Designing a nanobody against a VapC ribonuclease

The site on this bacterial VapC toxin family PIN domain ribonuclease mixes greasy helical surface with loops and charged side chains. A nanobody has to shield the nonpolar parts from water without stranding polar groups, its own or the target's.

Target: MIVLDTHTLLWWIDASAPLPVKATKIIKQAIQKKSLYISAMSFWEIAMLHKKGRLALSLEIHTWVEKVLLLPSLHIIDPTPSILINSLQLQGLSPDPADRIIVATALKLGFPLVTKDQAITSSGVVKTIWD

Starting nanobody: QVQLQESGGGLVQPGGSLRLSCAASGTIDGINNMGWYRQAPGKERELVASIFADLFIKYAESVEGRFTISRDNVKNTLYLQMNSLKPEDTAMYYCRDRFTDSWGQGTQVTVSS

Every structure here is computed, and every outcome is inferred from those models rather than measured. Numbering runs sequentially along each chain, not by an antibody scheme.

1. I31→Y + F56→Y puts tyrosines into CDR1 and CDR2 of the starting nanobody, which has no reliable pose and so no contacts to assign. The pair is expected to weaken binding. The pose remains uncertain, offering no structural explanation, and the start stays the working design.

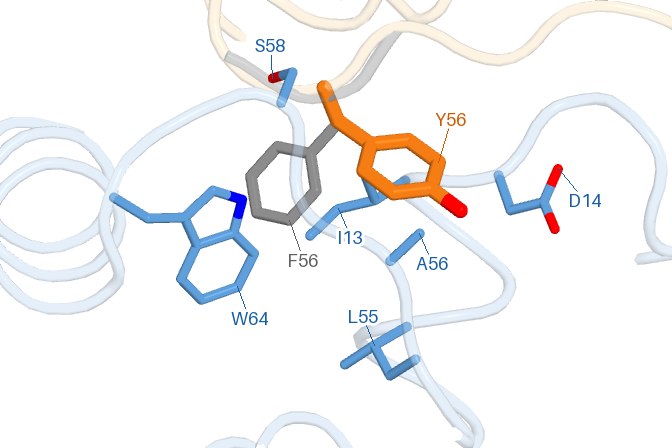
F56→Y near target I13, D14 and W64, with the old binder overlaid on the new pose; old side chains are gray, new ones orange and target residues blue. Dashes in these pictures mark polar contacts in a single prediction; some don't hold up in repeat predictions, and the text doesn't count them.

2. I31→L swaps the same CDR1 residue, still without known partners, for its isomer. The predicted grip on the target neither tightens nor loosens. Leucine finds no consistent contact, and the change is set aside.

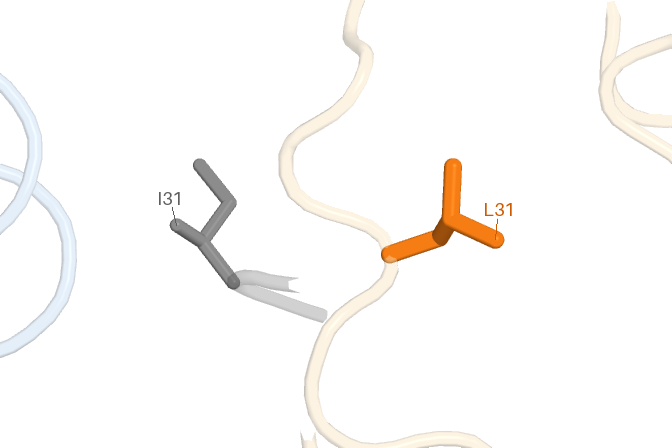
I31→L, with the old binder overlaid on the new pose and no target residue near enough to draw.

3. F52→L + F99→L replaces phenylalanines in CDR2 and CDR3, neither reliably placed so far. In the models, this variant seems to bind more strongly and becomes the working design. L52 rests on target I13 and L71, and L99 on target T24 and K28. Leucine may fit these helical surfaces better than a rigid ring, though either change could be responsible.

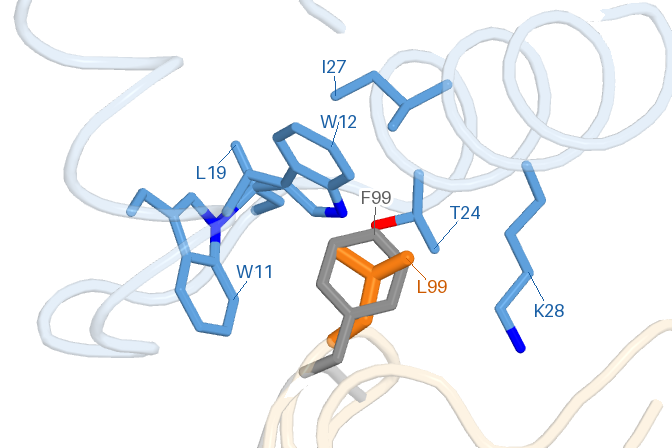
F99→L among target W12, T24, I27 and K28.

4. T100→D + D101→N alters CDR3, where T100 leans on target T24 and D101 has no regular partner. The pair is expected to improve binding and is kept. D100 forms a salt bridge with target K28 and N101 grazes target V21, while L99 loses its packing on T24 and K28. A polar partner for the lysine plausibly helps, but the changes are not separated.

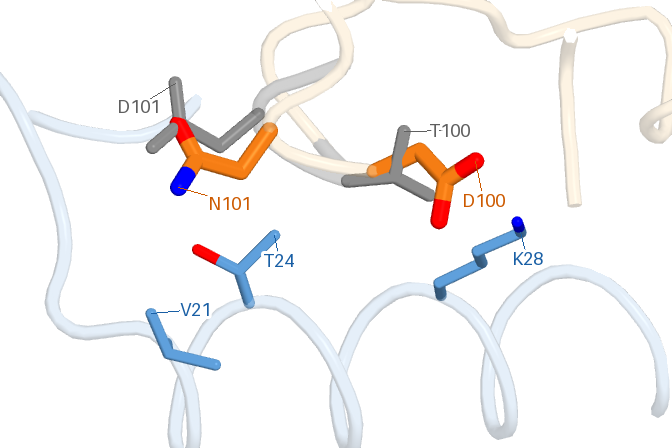
T100→D + D101→N near target V21, T24 and K28, with the old binder overlaid on the new pose.

5. I31→F enlarges a binder residue that now lies against the target's own I31 and P72. The modelled grip is about the same, so isoleucine stays. The ring reaches further, adding target W12, L36, L71, S73 and L74. There appears to be room for it, but the wider contact brings no evident gain.

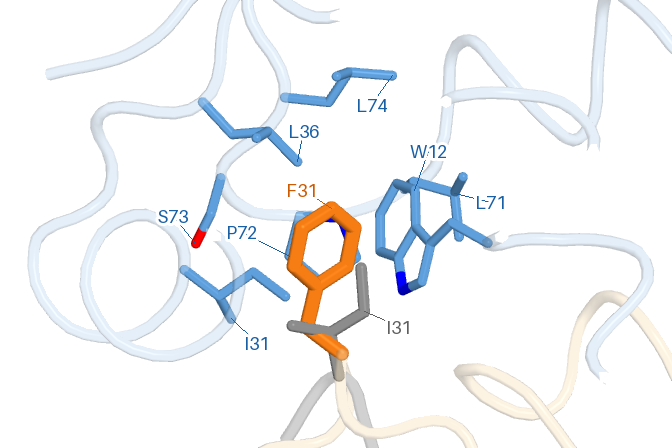
I31→F beside target W12, I31, L36 and P72.

6. L52→K puts a charge where the binder's leucine packs against target W12, I13 and L71. This variant is predicted to bind far less strongly and is dropped. No dependable pose survives, probably because covering that nonpolar patch would strip water from the lysine's amine without compensation.

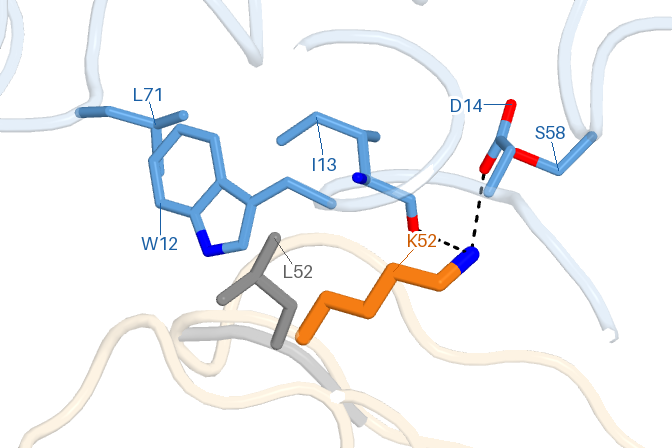
L52→K near target W12, I13, D14 and L71.

7. L52→V + K58→S shortens that same leucine and a CDR2 lysine that only brushes target D14. The pair is expected to weaken binding, and neither is kept. V52 hardly reaches target I13 and L71, and S58 has no lasting contact. Valine may be too short for the patch, although losing the lysine could also matter.

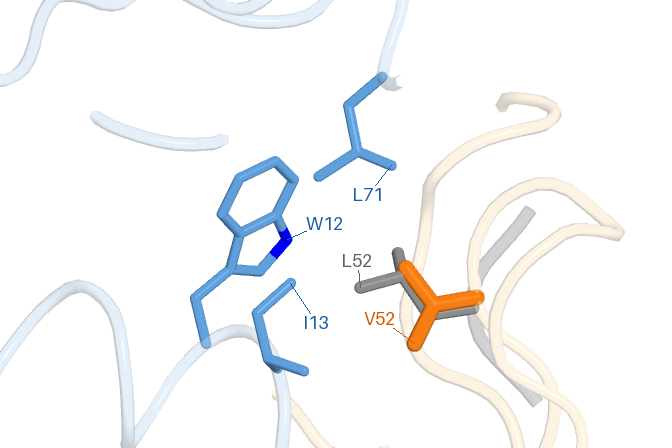
L52→V facing target W12, I13 and L71.

8. D100→N removes the charge from the binder's salt bridge to target K28. The computed grip holds roughly steady, and aspartate remains. N100 hydrogen-bonds to the same lysine, while binder N33 gains packing on target A15. A neutral acceptor apparently serves about as well as a carboxylate.

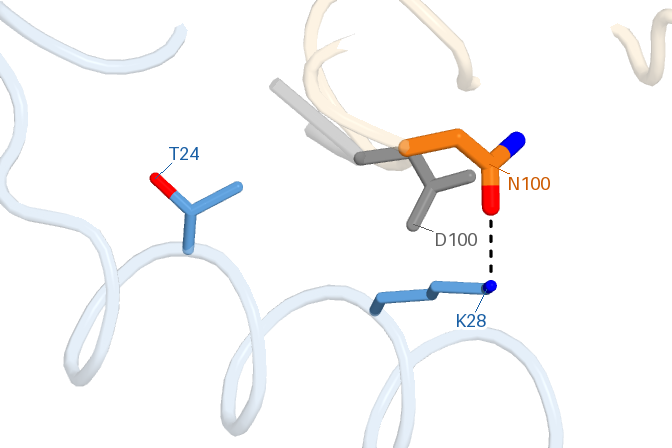
D100→N beside target T24 and K28.

9. G30→I + I31→L changes CDR1, where the glycine has no steady partner and the isoleucine touches target I31 and P72. The variant appears to bind more strongly in the predictions, and both changes carry forward. I30 just skims P72. L31 keeps the old contacts, adds target W12 and L71, and makes a backbone hydrogen bond to W12. Those contacts suggest leucine matters more, though this pair alone cannot establish it.

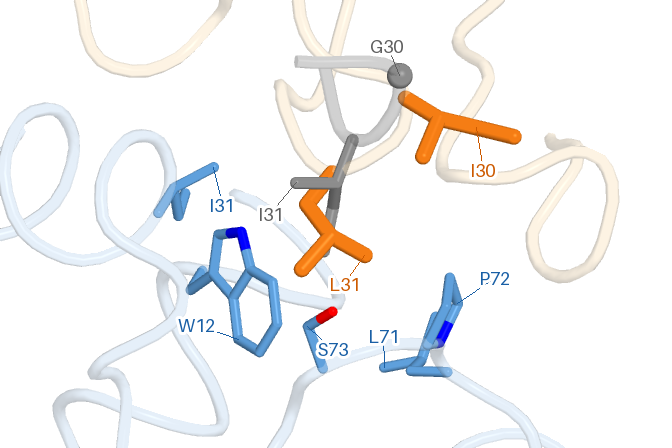
G30→I + I31→L against target W12, I31, L71 and P72.

10. L55→G + D100→S trims two binder residues. L55 packs on target L70 and L71 and has a backbone hydrogen bond to K67, while D100 pairs with target K28. The changes are expected to weaken binding greatly and are discarded. The pose becomes unreliable. Lost packing, a floppier CDR2 and poorer reach to K28 could each contribute.

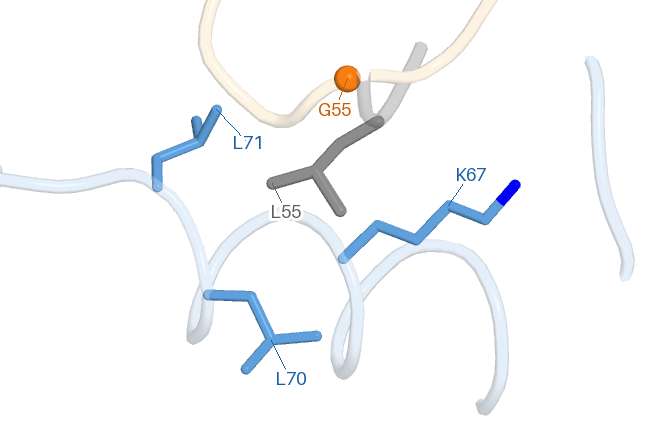
L55→G near target K67, L70 and L71, with the variant overlaid on the earlier pose.

11. D97→W + D100→Y replaces two CDR3 aspartates, both salt-bridged to target K28, with aromatics. The predicted grip loosens, so the aspartates stay. W97 lies on target T24, K28 and I31, whereas Y100 only grazes target P18. Binder N33, K58 and R98 gain hydrogen bonds, but L31 loses its hold on target W12 and D29 leaves target I31. The new contacts seemingly cannot repay the lost salt bridges and the disturbance to CDR1.

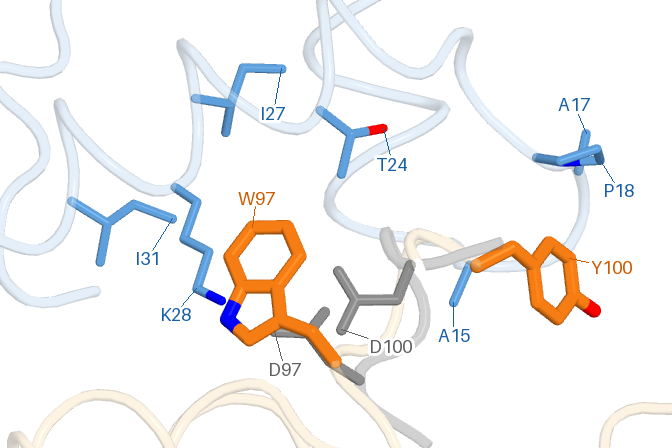
D97→W + D100→Y near target P18, T24, K28 and I31.

12. D100→P changes only one of the binder's partners for target K28. The models suggest this variant binds far less strongly, and it is not retained. Proline makes only glancing contact with target T24 and K28. Its side chain cannot hydrogen-bond to the lysine as aspartate and asparagine do, and its ring may also distort CDR3.

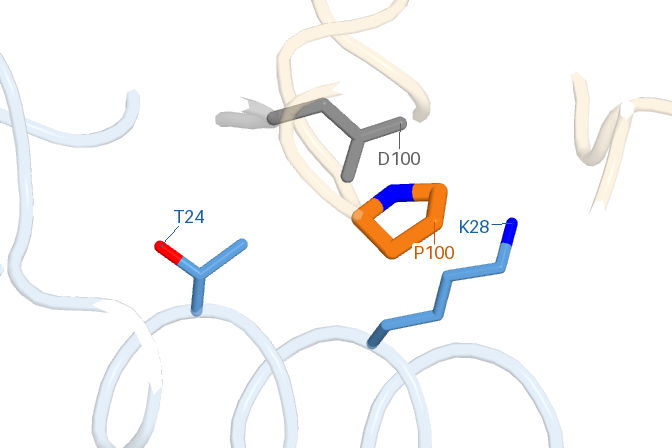
D100→P beside target T24 and K28.

13. R98→Y replaces a CDR3 arginine that packs on target A15 and hydrogen-bonds to its backbone. The change is expected to improve binding and joins the working design. Y98 hydrogen-bonds to the backbone of target W11 and A17 and packs on A15, A17 and L19. Binder K58 gains a bond to the target D14 backbone, while N33 trades its bond to the target W12 backbone for packing on A15. Tyrosine likely suits this loop by offering a ring for the nonpolar side chains and a hydroxyl for the main chain.

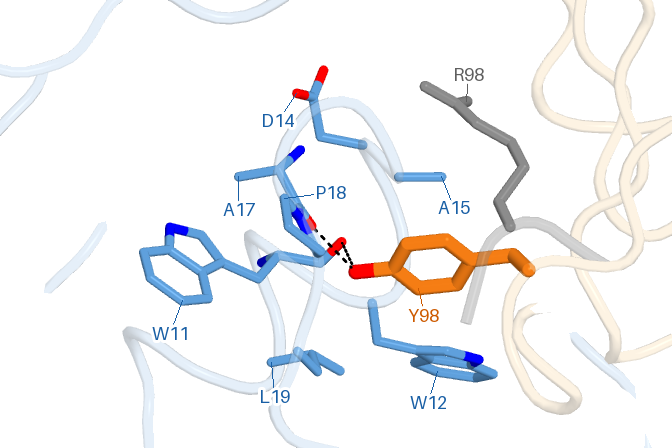
R98→Y beside target W11, A15, A17 and L19.

14. N33→S shrinks a CDR1 residue that packs on target A15 and, in the current model, hydrogen-bonds to the target I13 backbone. The predicted grip tightens, and serine is kept. S33 touches target W12 and A15 only lightly, but binder R96 gains a hydrogen bond to the target S16 backbone. The serine's own contacts do not explain the gain; perhaps it lets CDR3 settle closer.

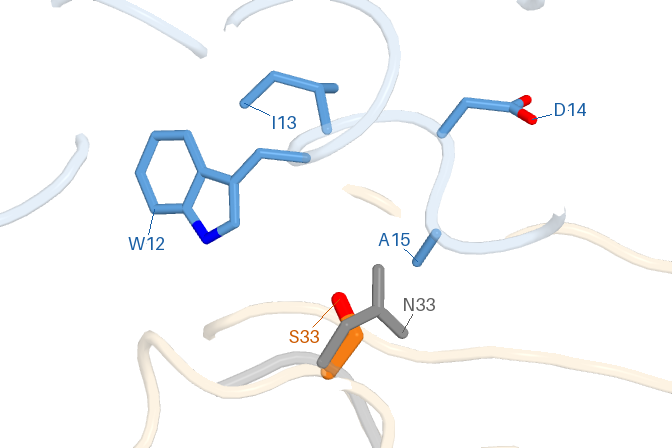
N33→S near target W12, I13, D14 and A15.

15. L52→I + F56→Q alters CDR2, where L52 touches target I13 and L71, and F56 nestles among target I13, L59, W64, K67, V68 and L71. The variant is predicted to bind much less strongly and is set aside. No convincing pose remains. Glutamine is probably a poor match for so hydrophobic a surface, but isoleucine's different branching may share the blame.

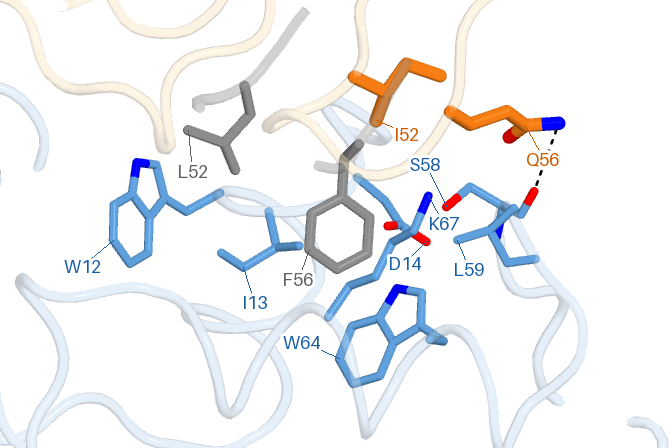
L52→I + F56→Q near target W12, I13, L59 and W64.

16. L31→I restores the binder's original residue, replacing a leucine that packs on target W12, I31, L71 and P72 and has a backbone hydrogen bond to W12. The change is expected to weaken binding sharply, so leucine stays. Isoleucine picks up target S73 but loses L71 and the hydrogen bond. Binder K58 and R96 also lose their bonds to target backbone, despite new contacts from S50 and Y98. Branching next to the main chain may shift how CDR1 sits. Leucine's advantage depends on context, since it showed none in the starting nanobody.

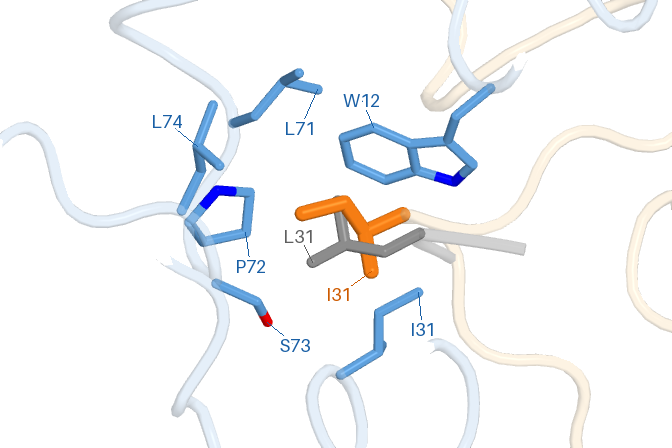
L31→I against target W12, I31, L71 and P72.

The best overall is design 14, carrying G30→I + I31→L + N33→S + F52→L + R98→Y + F99→L + T100→D + D101→N. It has a confidently modelled interface and is predicted to bind far better than the start.

Final nanobody: QVQLQESGGGLVQPGGSLRLSCAASGTIDILNSMGWYRQAPGKERELVASILADLFIKYAESVEGRFTISRDNVKNTLYLQMNSLKPEDTAMYYCRDYLDNSWGQGTQVTVSS

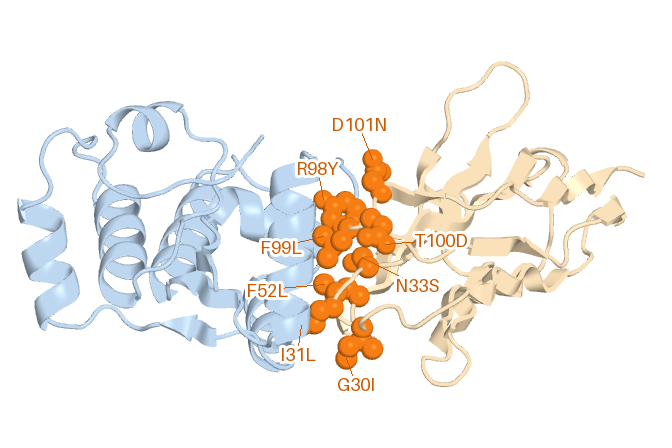
The final complex, with the target pale blue, the binder pale orange and side chains that differ from the start as orange spheres.

The predictions favor hydrophobic side chains of the right shape over the target's helices: binder L31 on W12, I31, L71 and P72, L52 on I13 and L71, and L99 on T24, I27 and K28. Binder L55 and F56 extend that cover toward target L70 and W64, although neither was changed alone.

Around this core, the models favor tyrosine at binder position 98 for the target's A15–L19 loop, a small serine at 33, and aspartate or asparagine at 100 for target K28. Binder K58 pairs with target D14, and R96 with the target S16 backbone. The clearest things to avoid are lysine at 52, proline at 100 and, once the interface has formed, isoleucine at 31. Paired changes also caution against trimming the CDR2 hydrophobes, making them polar, or replacing both aspartates near target K28 with aromatics.